# Side-chain edits in a minibinder against a bacterial response regulator receiver domain

The target is a bacterial protein containing a response regulator receiver domain.

Target sequence: MKDQIQPLQILLLEDDDADVKAVQRTFKKAKIANPIIRAVDGVEGLEILRGTNGREKLNMPYLVLVDLNMPRMGGIDFIRELRADEELKKTIVFILTTSKSQEDKAKAYDLNVAGYIVKEVAGQDFLRLVELVDAYWRIVELPD

Starting binder sequence: PIDYEKVFEKLGIKDYPDYLLDFLKNGGFKSEDQVTEFLKLFIELMKFLKKEGKEEYFDFERIFSQLAEMRKQ

Co-folded model of the target and the binder:
């Protein structure tokens, strides 16, 4: 068995099924086969990242795309939990939101997010970023 | 050792931020070909973002720092 390269996984925290389907359609149209793992809120997101409550733990490589507005645990609270967790504090997080609020943007960047995307659905900009990050992991993780 | 100036010249890169060179040096790249492959993708993304006026969507200094840190795990 020679295949040690794992494709970059996208953990999508989004409570709106229509928005999830829109992201999935965007990936499909662009022929991007990277797995999308969906969590409905921050609580489920943490369970997947920690492998708790019967969830299979999500292993690297992955990045997180998170909506700010979700039930139980919203995006900001989720990111705070990530940054307080020694194992998860370096997780790469991008926000996908409709909020144009400079206050929300400032709070997100204070929590060390890598990007703040103002739109209803991730577009070509995010897909090209996924391609870049995925290529990086393949380039530097390949044995000889 | 990697000749970063040669790679930048070949790709037509005249100006670049310090964080990009730092990442290329410390991000685990082992050859000029690997650096070139990554840079071609990054350049195309930056061109797209600039054309669309969306450069503020992503903090590449932070992205590169976080990628380098996650690789150590």
């Amino acid at each position: 068995m020679k295949d040690q390269i794992q494709p970059l996984q996208i953990l999508l925290l989004e409570d709106d099924d229509a928005d999830v389907k829109a992201v999935q359609r965007t990936f499909k149209k662009a022929k991007i086969a990277n797995p999308i793992i969906r969590a409905v809120d921050g609580v489920e997101g943490l369970e997947i990242l920690r492998g708790t409550n019967g969830r299979e733990k999500l292993n690297m490589p992955y990045l997180v795309l998170v909506d700010l507005n979700m039930p139980r645990m919203g995006g900001i609270d989720f990111i705070r939990e990530l940054r307080a967790d020694e194992e998860l504090k370096k997780t790469i997080v991008f926000i996908l939101t409709t909020s144009k609020s400079q206050e929300d943007k400032a709070k997100a960047y204070d929590l060390n997010v890598a990007g703040y995307i103002v739109k209803e659905v991730a577009g070509q900009d995010f897909l090209r970023l996924v391609e870049l990050v995925d290529a990086y992991w393949r380039i530097v993780e390949l044995p000889d | 050792p990697i000749d970063y100036e040669k790679v930048f010249e070949k790709l037509g890169i005249k100006d670049y931020p310090d964080y990009l060179l730092d990442f290329l040096k410390n991000g685990g790249f082992k050859s000029e070909d690997q650096v070139t492959e990554f840079l071609k993708l990054f350049i195309e993304l930056m061109k797209f973002l600039k054309k669309e006026g969306k450069e503020e969507y992503f903090d590449f200094e932070r992205i590169f720092s976080q990628l380098a840190e996650m690789r150590k795990q």

No experiment stands behind the structures or binding outcomes described here; all are computed predictions.

1. The predicted outcome of L41->G, L45->N and Q66->V, against the starting binder as baseline, is a large loss. In the binder's third helix, G41 loses target E131, and N45 keeps target R128 but loses L129. In the fourth helix, V66 still meets target I92 but cannot make glutamine's hydrogen bond to the N112 backbone. Reduced nonpolar contact and the missing bond may both contribute. The baseline stands.

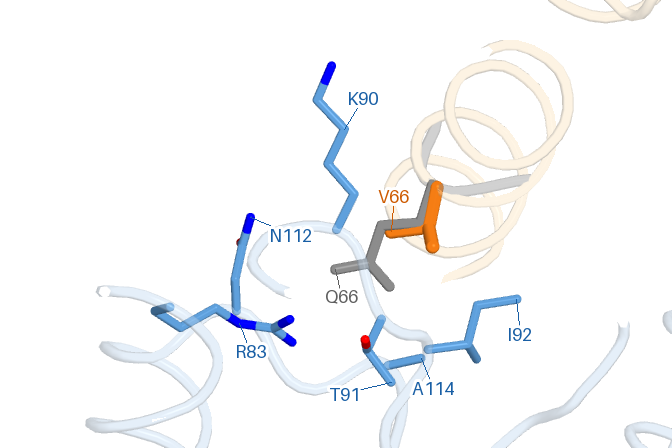
Q66->V near target K90, I92 and N112, with the old side chain gray, the new one orange and target residues blue. Each close-up shows one of several predicted models, with close polar atoms joined by dashes; the discussion ignores those that don't recur across predictions.

2. There is reason to expect that F29->Y and L49->I make binding much weaker. The binder's loop residue F29 lies against target Y136, I139 and V140, whereas tyrosine retains only I139. Binder G27 and Q34 also lose their hydrogen bonds to this region, suggesting that the added hydroxyl unsettles the loop. In the third helix, I49 gives up a marginal contact with target D125. Neither edit is kept.

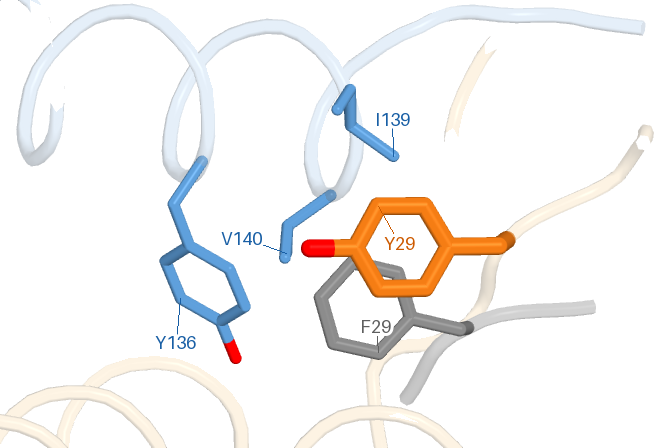
F29->Y beside target Y136, I139 and V140.

3. Edited by F58->L, L67->E and A68->V, the binder is predicted to bind far less strongly. Its loop residue F58 spans target F94, I117, D125, F126 and L129, while the smaller leucine reaches only F94 and L129. In the fourth helix, E67 keeps target I92 and Y136 but brings a charge to a largely nonpolar surface, probably at a cost. V68 loses a faint contact with Y136. The baseline is unchanged.

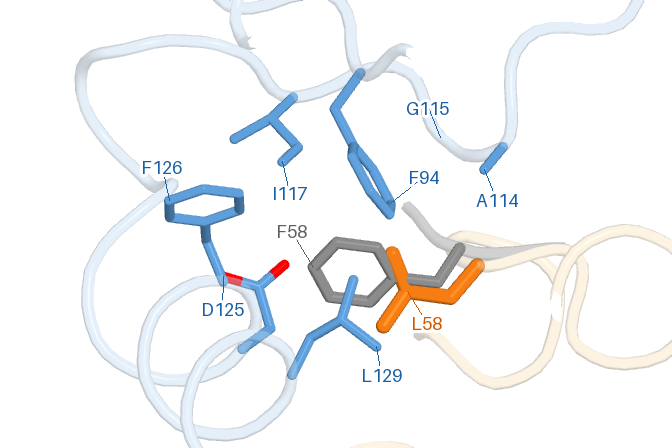
F58->L among target F94, I117, D125, F126 and L129.

4. When M70->Q and R71->N are introduced, the modelled complex is tighter. Near the end of the binder's fourth helix, Q70 preserves methionine's contacts with target M60, I92 and W137 and adds a hydrogen bond to the K90 backbone. N71 trades target V140 for W137, which binder L67 now also reaches. An amide that adds a bond without sacrificing packing is a plausible explanation, although the two edits are not separated. Both enter the baseline.

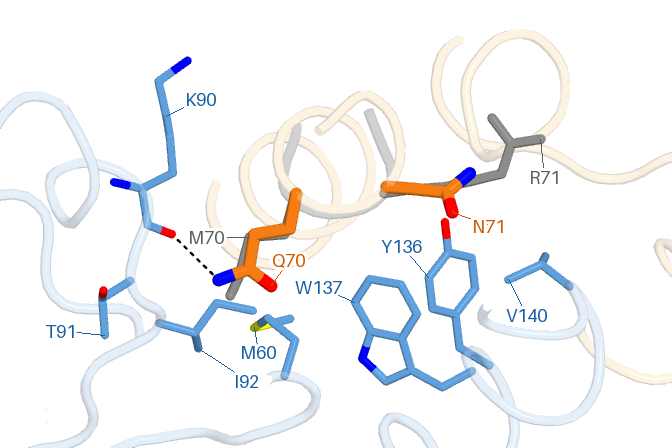
M70->Q and R71->N with target M60, K90, I92, W137 and V140.

5. Assessed in silico, F42->M, F58->N and F60->Y look like a downgrade. Binder M42 retains target L132, and Y60 retains L129. N58, however, only grazes target D125 and L129, and neighbouring binder D59 loses its backbone hydrogen bond to target A114. A small polar residue seems a poor substitute for the ring over this hydrophobic patch. The edits are discarded.

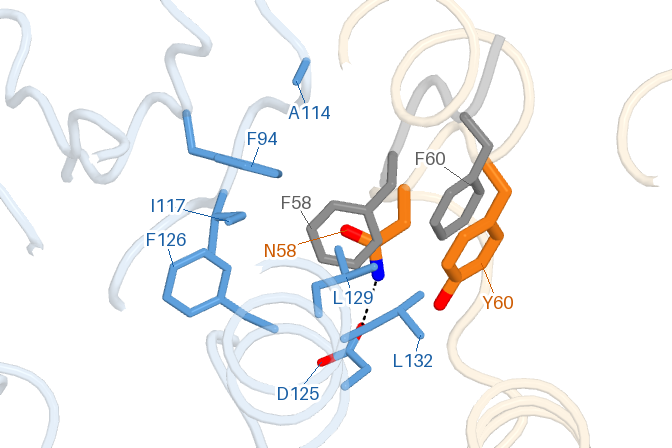
F58->N and F60->Y facing target F94, I117, F126, L129 and L132.

6. Relative to the baseline, the computed result of F58->A, Q66->L and Q70->F is a large loss. Binder A58 touches only target L129. L66 lies against target K90 and I92 without bonding to the N112 backbone, and F70 loses both W137 and the bond to the K90 backbone. Nonpolar bulk apparently cannot replace these amides, though the shrunken residue 58 could also account for the loss. None is retained.

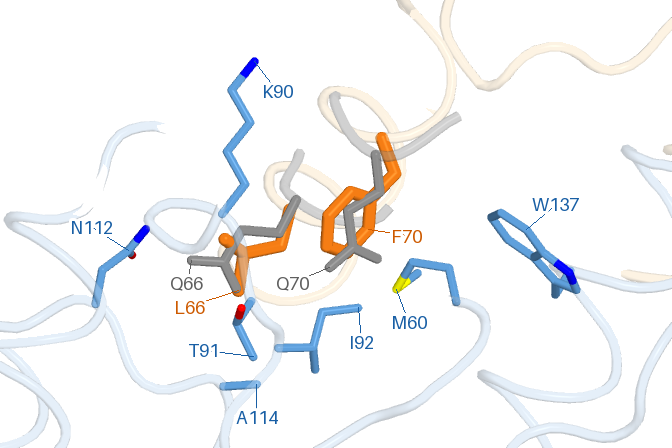
Q70->F and Q66->L near target M60, K90, I92, N112 and W137.

7. K30->R, L45->K and F48->L are expected to strengthen binding. In the binder's loop, R30 keeps lysine's hydrogen bond to the target V140 backbone, adds one to the L142 backbone and forms a salt bridge with D144. In the third helix, K45 exchanges target L129 and L132 for a salt bridge with E131, despite lying near the positive R128. L48 keeps R128 but leaves Q124 and D125. The new charge pairs may outweigh the lost packing, and all three edits are carried forward.

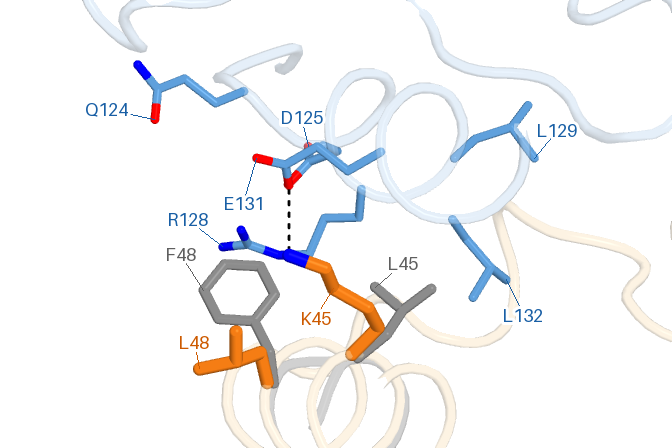
L45->K and F48->L along target Q124, D125, R128, L129, E131 and L132.

8. With K54->N, R62->S and Q66->W, the binder is predicted to hold the target far less tightly. Its loop residue N54 replaces a salt bridge to target D125 with a hydrogen bond, and S62 no longer reaches N112. W66 contacts target M60 and I92 but forfeits the N112 backbone bond, as valine and leucine did. The salt bridge between binder R30 and target D144 also disappears, so the cost may be widely spread. The baseline stays.

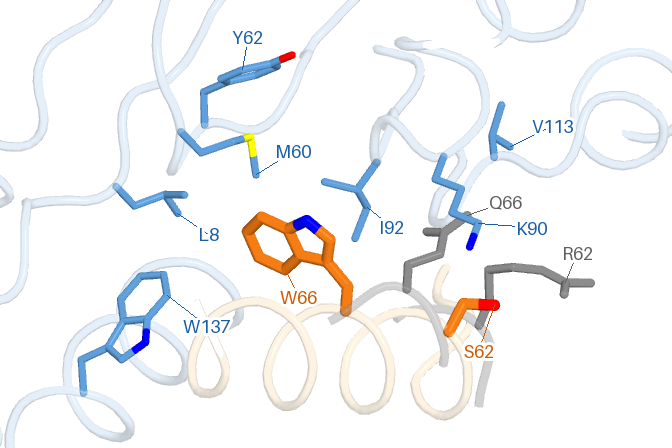
Q66->W and R62->S near target M60, K90, I92 and V113.

9. Introducing R30->K and L41->W gives a weaker complex in the model. Binder K30 keeps only the bond to the target V140 backbone, losing L142 and D144; arginine's branched tip can engage more partners at once. W41 adds target E131 and A135 to its L132 contact, but binder F42 loses L132 and K45 loses packing against R128 and E131, which suggests crowding. Neither edit is adopted.

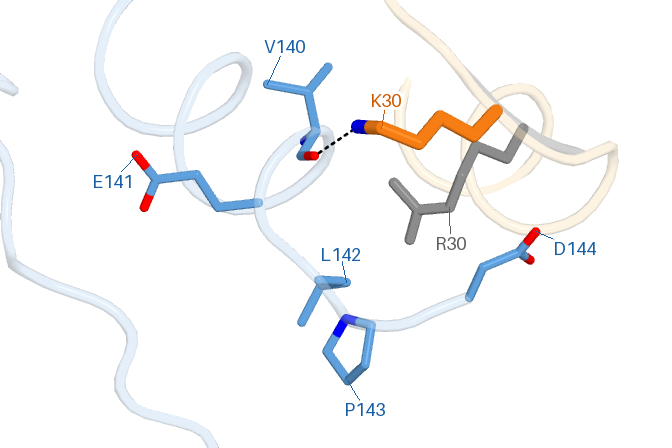
R30->K beside target V140, L142 and D144.

10. By computation, F42->H and K45->E appear to be a step down. In the binder's third helix, the more polar H42 scarcely meets target L132. E45 contacts target R128 and L132, but it loses the salt bridge to E131 and forms none with R128. Reversing the charge thus seems to surrender one ion pair without securing another. The baseline is retained.

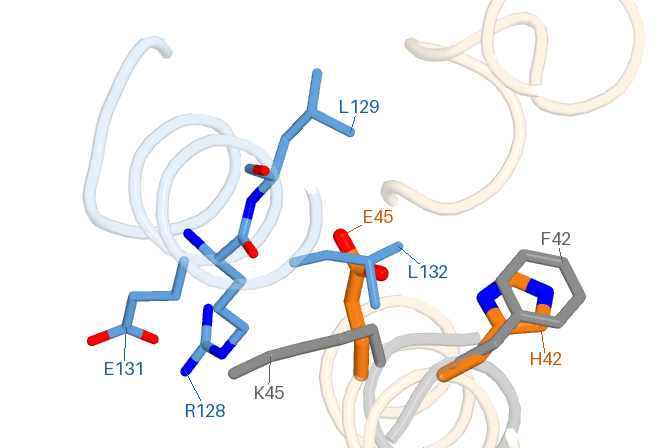
K45->E and F42->H opposite target R128, E131 and L132.

11. The predicted effect of Q70->M and N71->R, which restore the starting residues, is a large loss. Binder M70 keeps its nonpolar contacts but cannot bond to the target K90 backbone. R71 returns from target W137 to V140, and binder L67 loses W137 too. This reversal supports the value of the pair from trial 4 without apportioning it. Q70 and N71 remain.

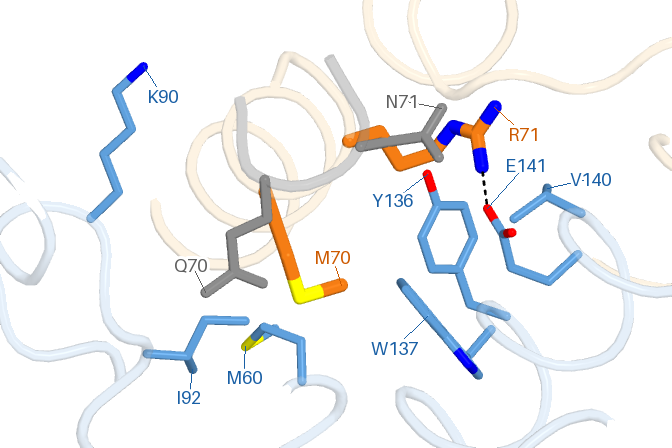
Q70->M and N71->R with target M60, K90, I92, W137 and V140.

12. K54->R and Y57->A can be expected to weaken binding. In the binder's loop, R54 keeps the salt bridge to target D125 and gains a hydrogen bond to the V121 backbone. A57 preserves the backbone pairing with target Y116 but loses the ring's contacts with I117 and D125. The missing ring is the likelier cause, since position 54 loses no contacts. Both edits are dropped.

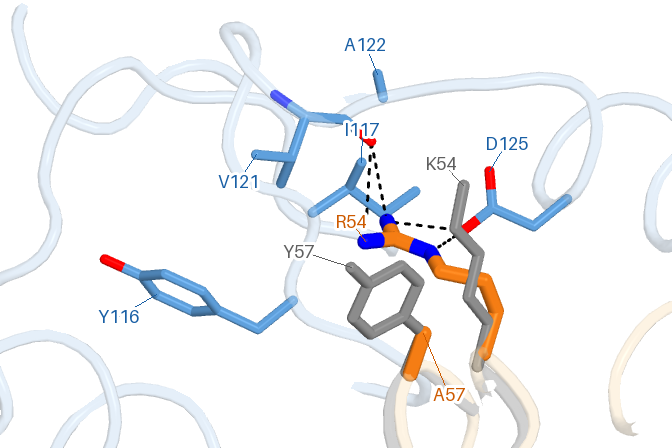
Y57->A and K54->R near target Y116, I117, V121 and D125.

13. If edited by E37->K, F42->Y and R62->I, the binder is predicted to bind about as strongly as before. Each new side chain keeps its predecessor's target partner: K37 meets I139, Y42 meets L132 and I62 meets N112. Charge may matter little at binder positions 37 and 62, although opposing effects could cancel. The baseline is not replaced.

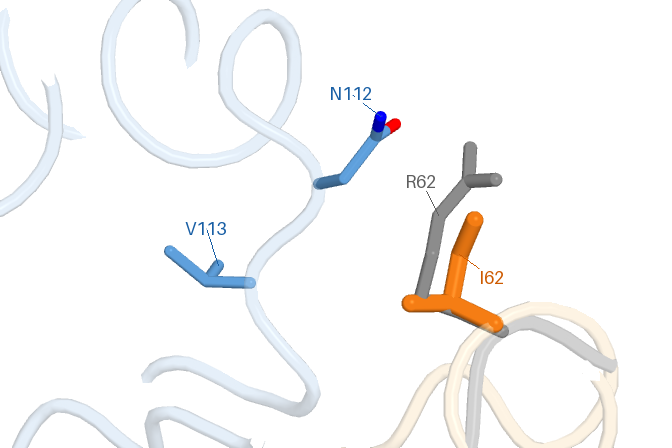
R62->I beside target N112 and V113.

14. When F23->Y and E37->M are introduced, the predicted complex is much weaker, and its arrangement is too uncertain to interpret. In the baseline, binder F23 in the second helix rests on target Y136, and E37 in the third rests on I139. With no dependable new contacts to compare, the loss cannot be traced to either edit. Neither is kept.

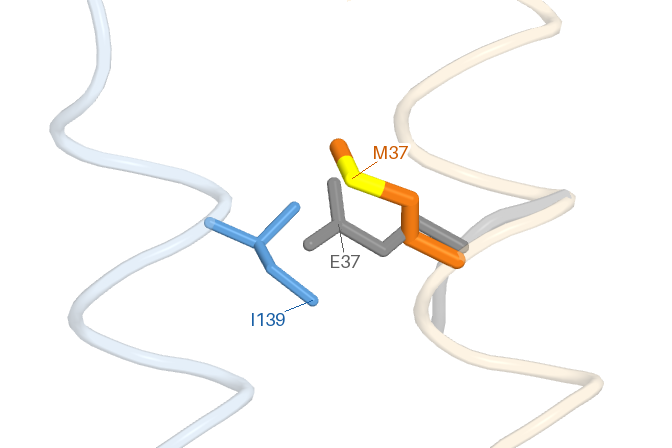
E37->M with target I139.

15. Evaluated in silico, L41->V, R62->I and E69->D look like an upgrade. Binder V41 keeps target L132 and adds A135, while I62 still meets N112. In the fourth helix, D69 forms a salt bridge with target K90, which the baseline's glutamate only touches. Because R62->I also appears in the neutral trial 13, the other two edits are the likelier contributors, though neither is isolated. All three join the baseline.

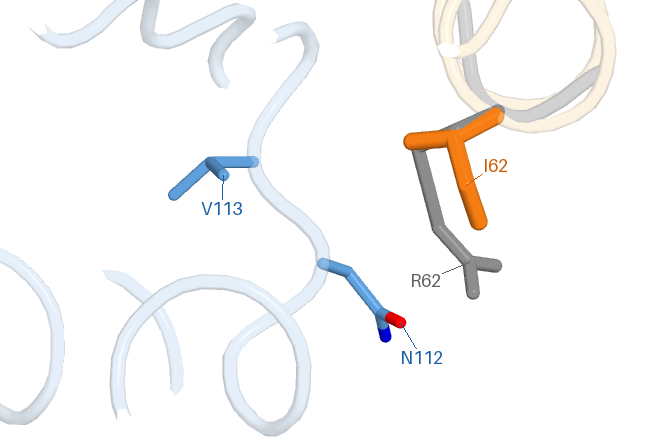
R62->I next to target N112 and V113.

16. Against this baseline, the computed outcome of F38->S and K45->Y is a loss. Binder S38 abandons target L132 and Y136 and only brushes I139, and nearby V41 loses both its contacts. Y45 lies against target R128, E131 and L132 but cannot form lysine's salt bridge. A gap in the hydrophobic face and a missing charge pair are both plausible causes. The edits are set aside.

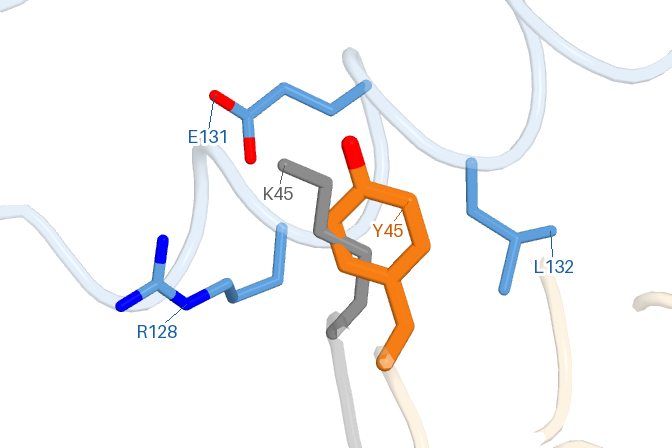
K45->Y against target R128, E131 and L132.

17. There are grounds to expect much weaker binding from F29->I, Q34->M and Q66->I. Binder I29 keeps target Y136 but loses I139 and V140. M34 touches target I139 and L142, and I66 touches K90, T91 and I92, yet they give up glutamine's hydrogen bonds to the I139 and N112 backbones, respectively. Added nonpolar contact again seems a poor exchange for these bonds. The baseline holds.

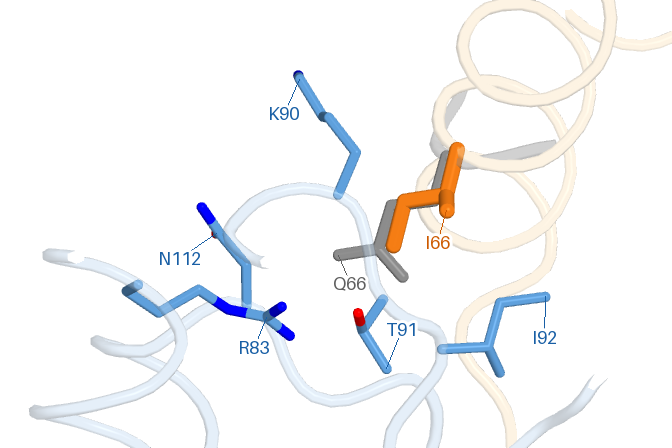
Q66->I near target K90, T91, I92 and N112.

The best design overall is that of trial 15, predicted to bind far better than the start and with a confidently modelled interface. It carries K30->R, L41->V, L45->K, F48->L, R62->I, E69->D, M70->Q and R71->N.

Final binder sequence: PIDYEKVFEKLGIKDYPDYLLDFLKNGGFRSEDQVTEFLKVFIEKMKLLKKEGKEEYFDFEIIFSQLADQNKQ

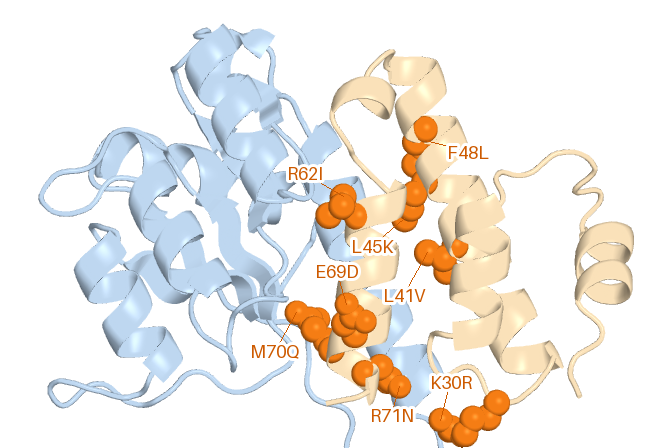
The final complex, with the target pale blue, the binder pale orange and side chains that differ from the start as orange spheres.

The predictions favor a binder with a hydrophobic centre and well-placed polar groups around it, though every inference rests on grouped edits. Aromatic rings carry much of the centre: binder F58 against target F94, F126 and L129; F23, F29 and F38 around Y136; F42 on L132; and Y57 on I117. Binder L67 adds nonpolar contact with target I92, V133, Y136 and W137, and a compact valine suits position 41.

Around this centre, the models favor glutamines at binder positions 34, 66 and 70, bonding to the target backbone at I139, N112 and K90, with N71 against W137. They also favor complementary charges, pairing binder R30 with target D144, K45 with E131, K54 with D125 and D69 with K90. Binder position 62 appears to accept either arginine or isoleucine.

The changes to avoid, on these predictions, are shrinking the rings at binder positions 29, 38, 57 and 58, adding a hydroxyl at 29, placing glycine or tryptophan at 41, removing the charge pairs, and replacing the backbone-bonding glutamines with nonpolar side chains.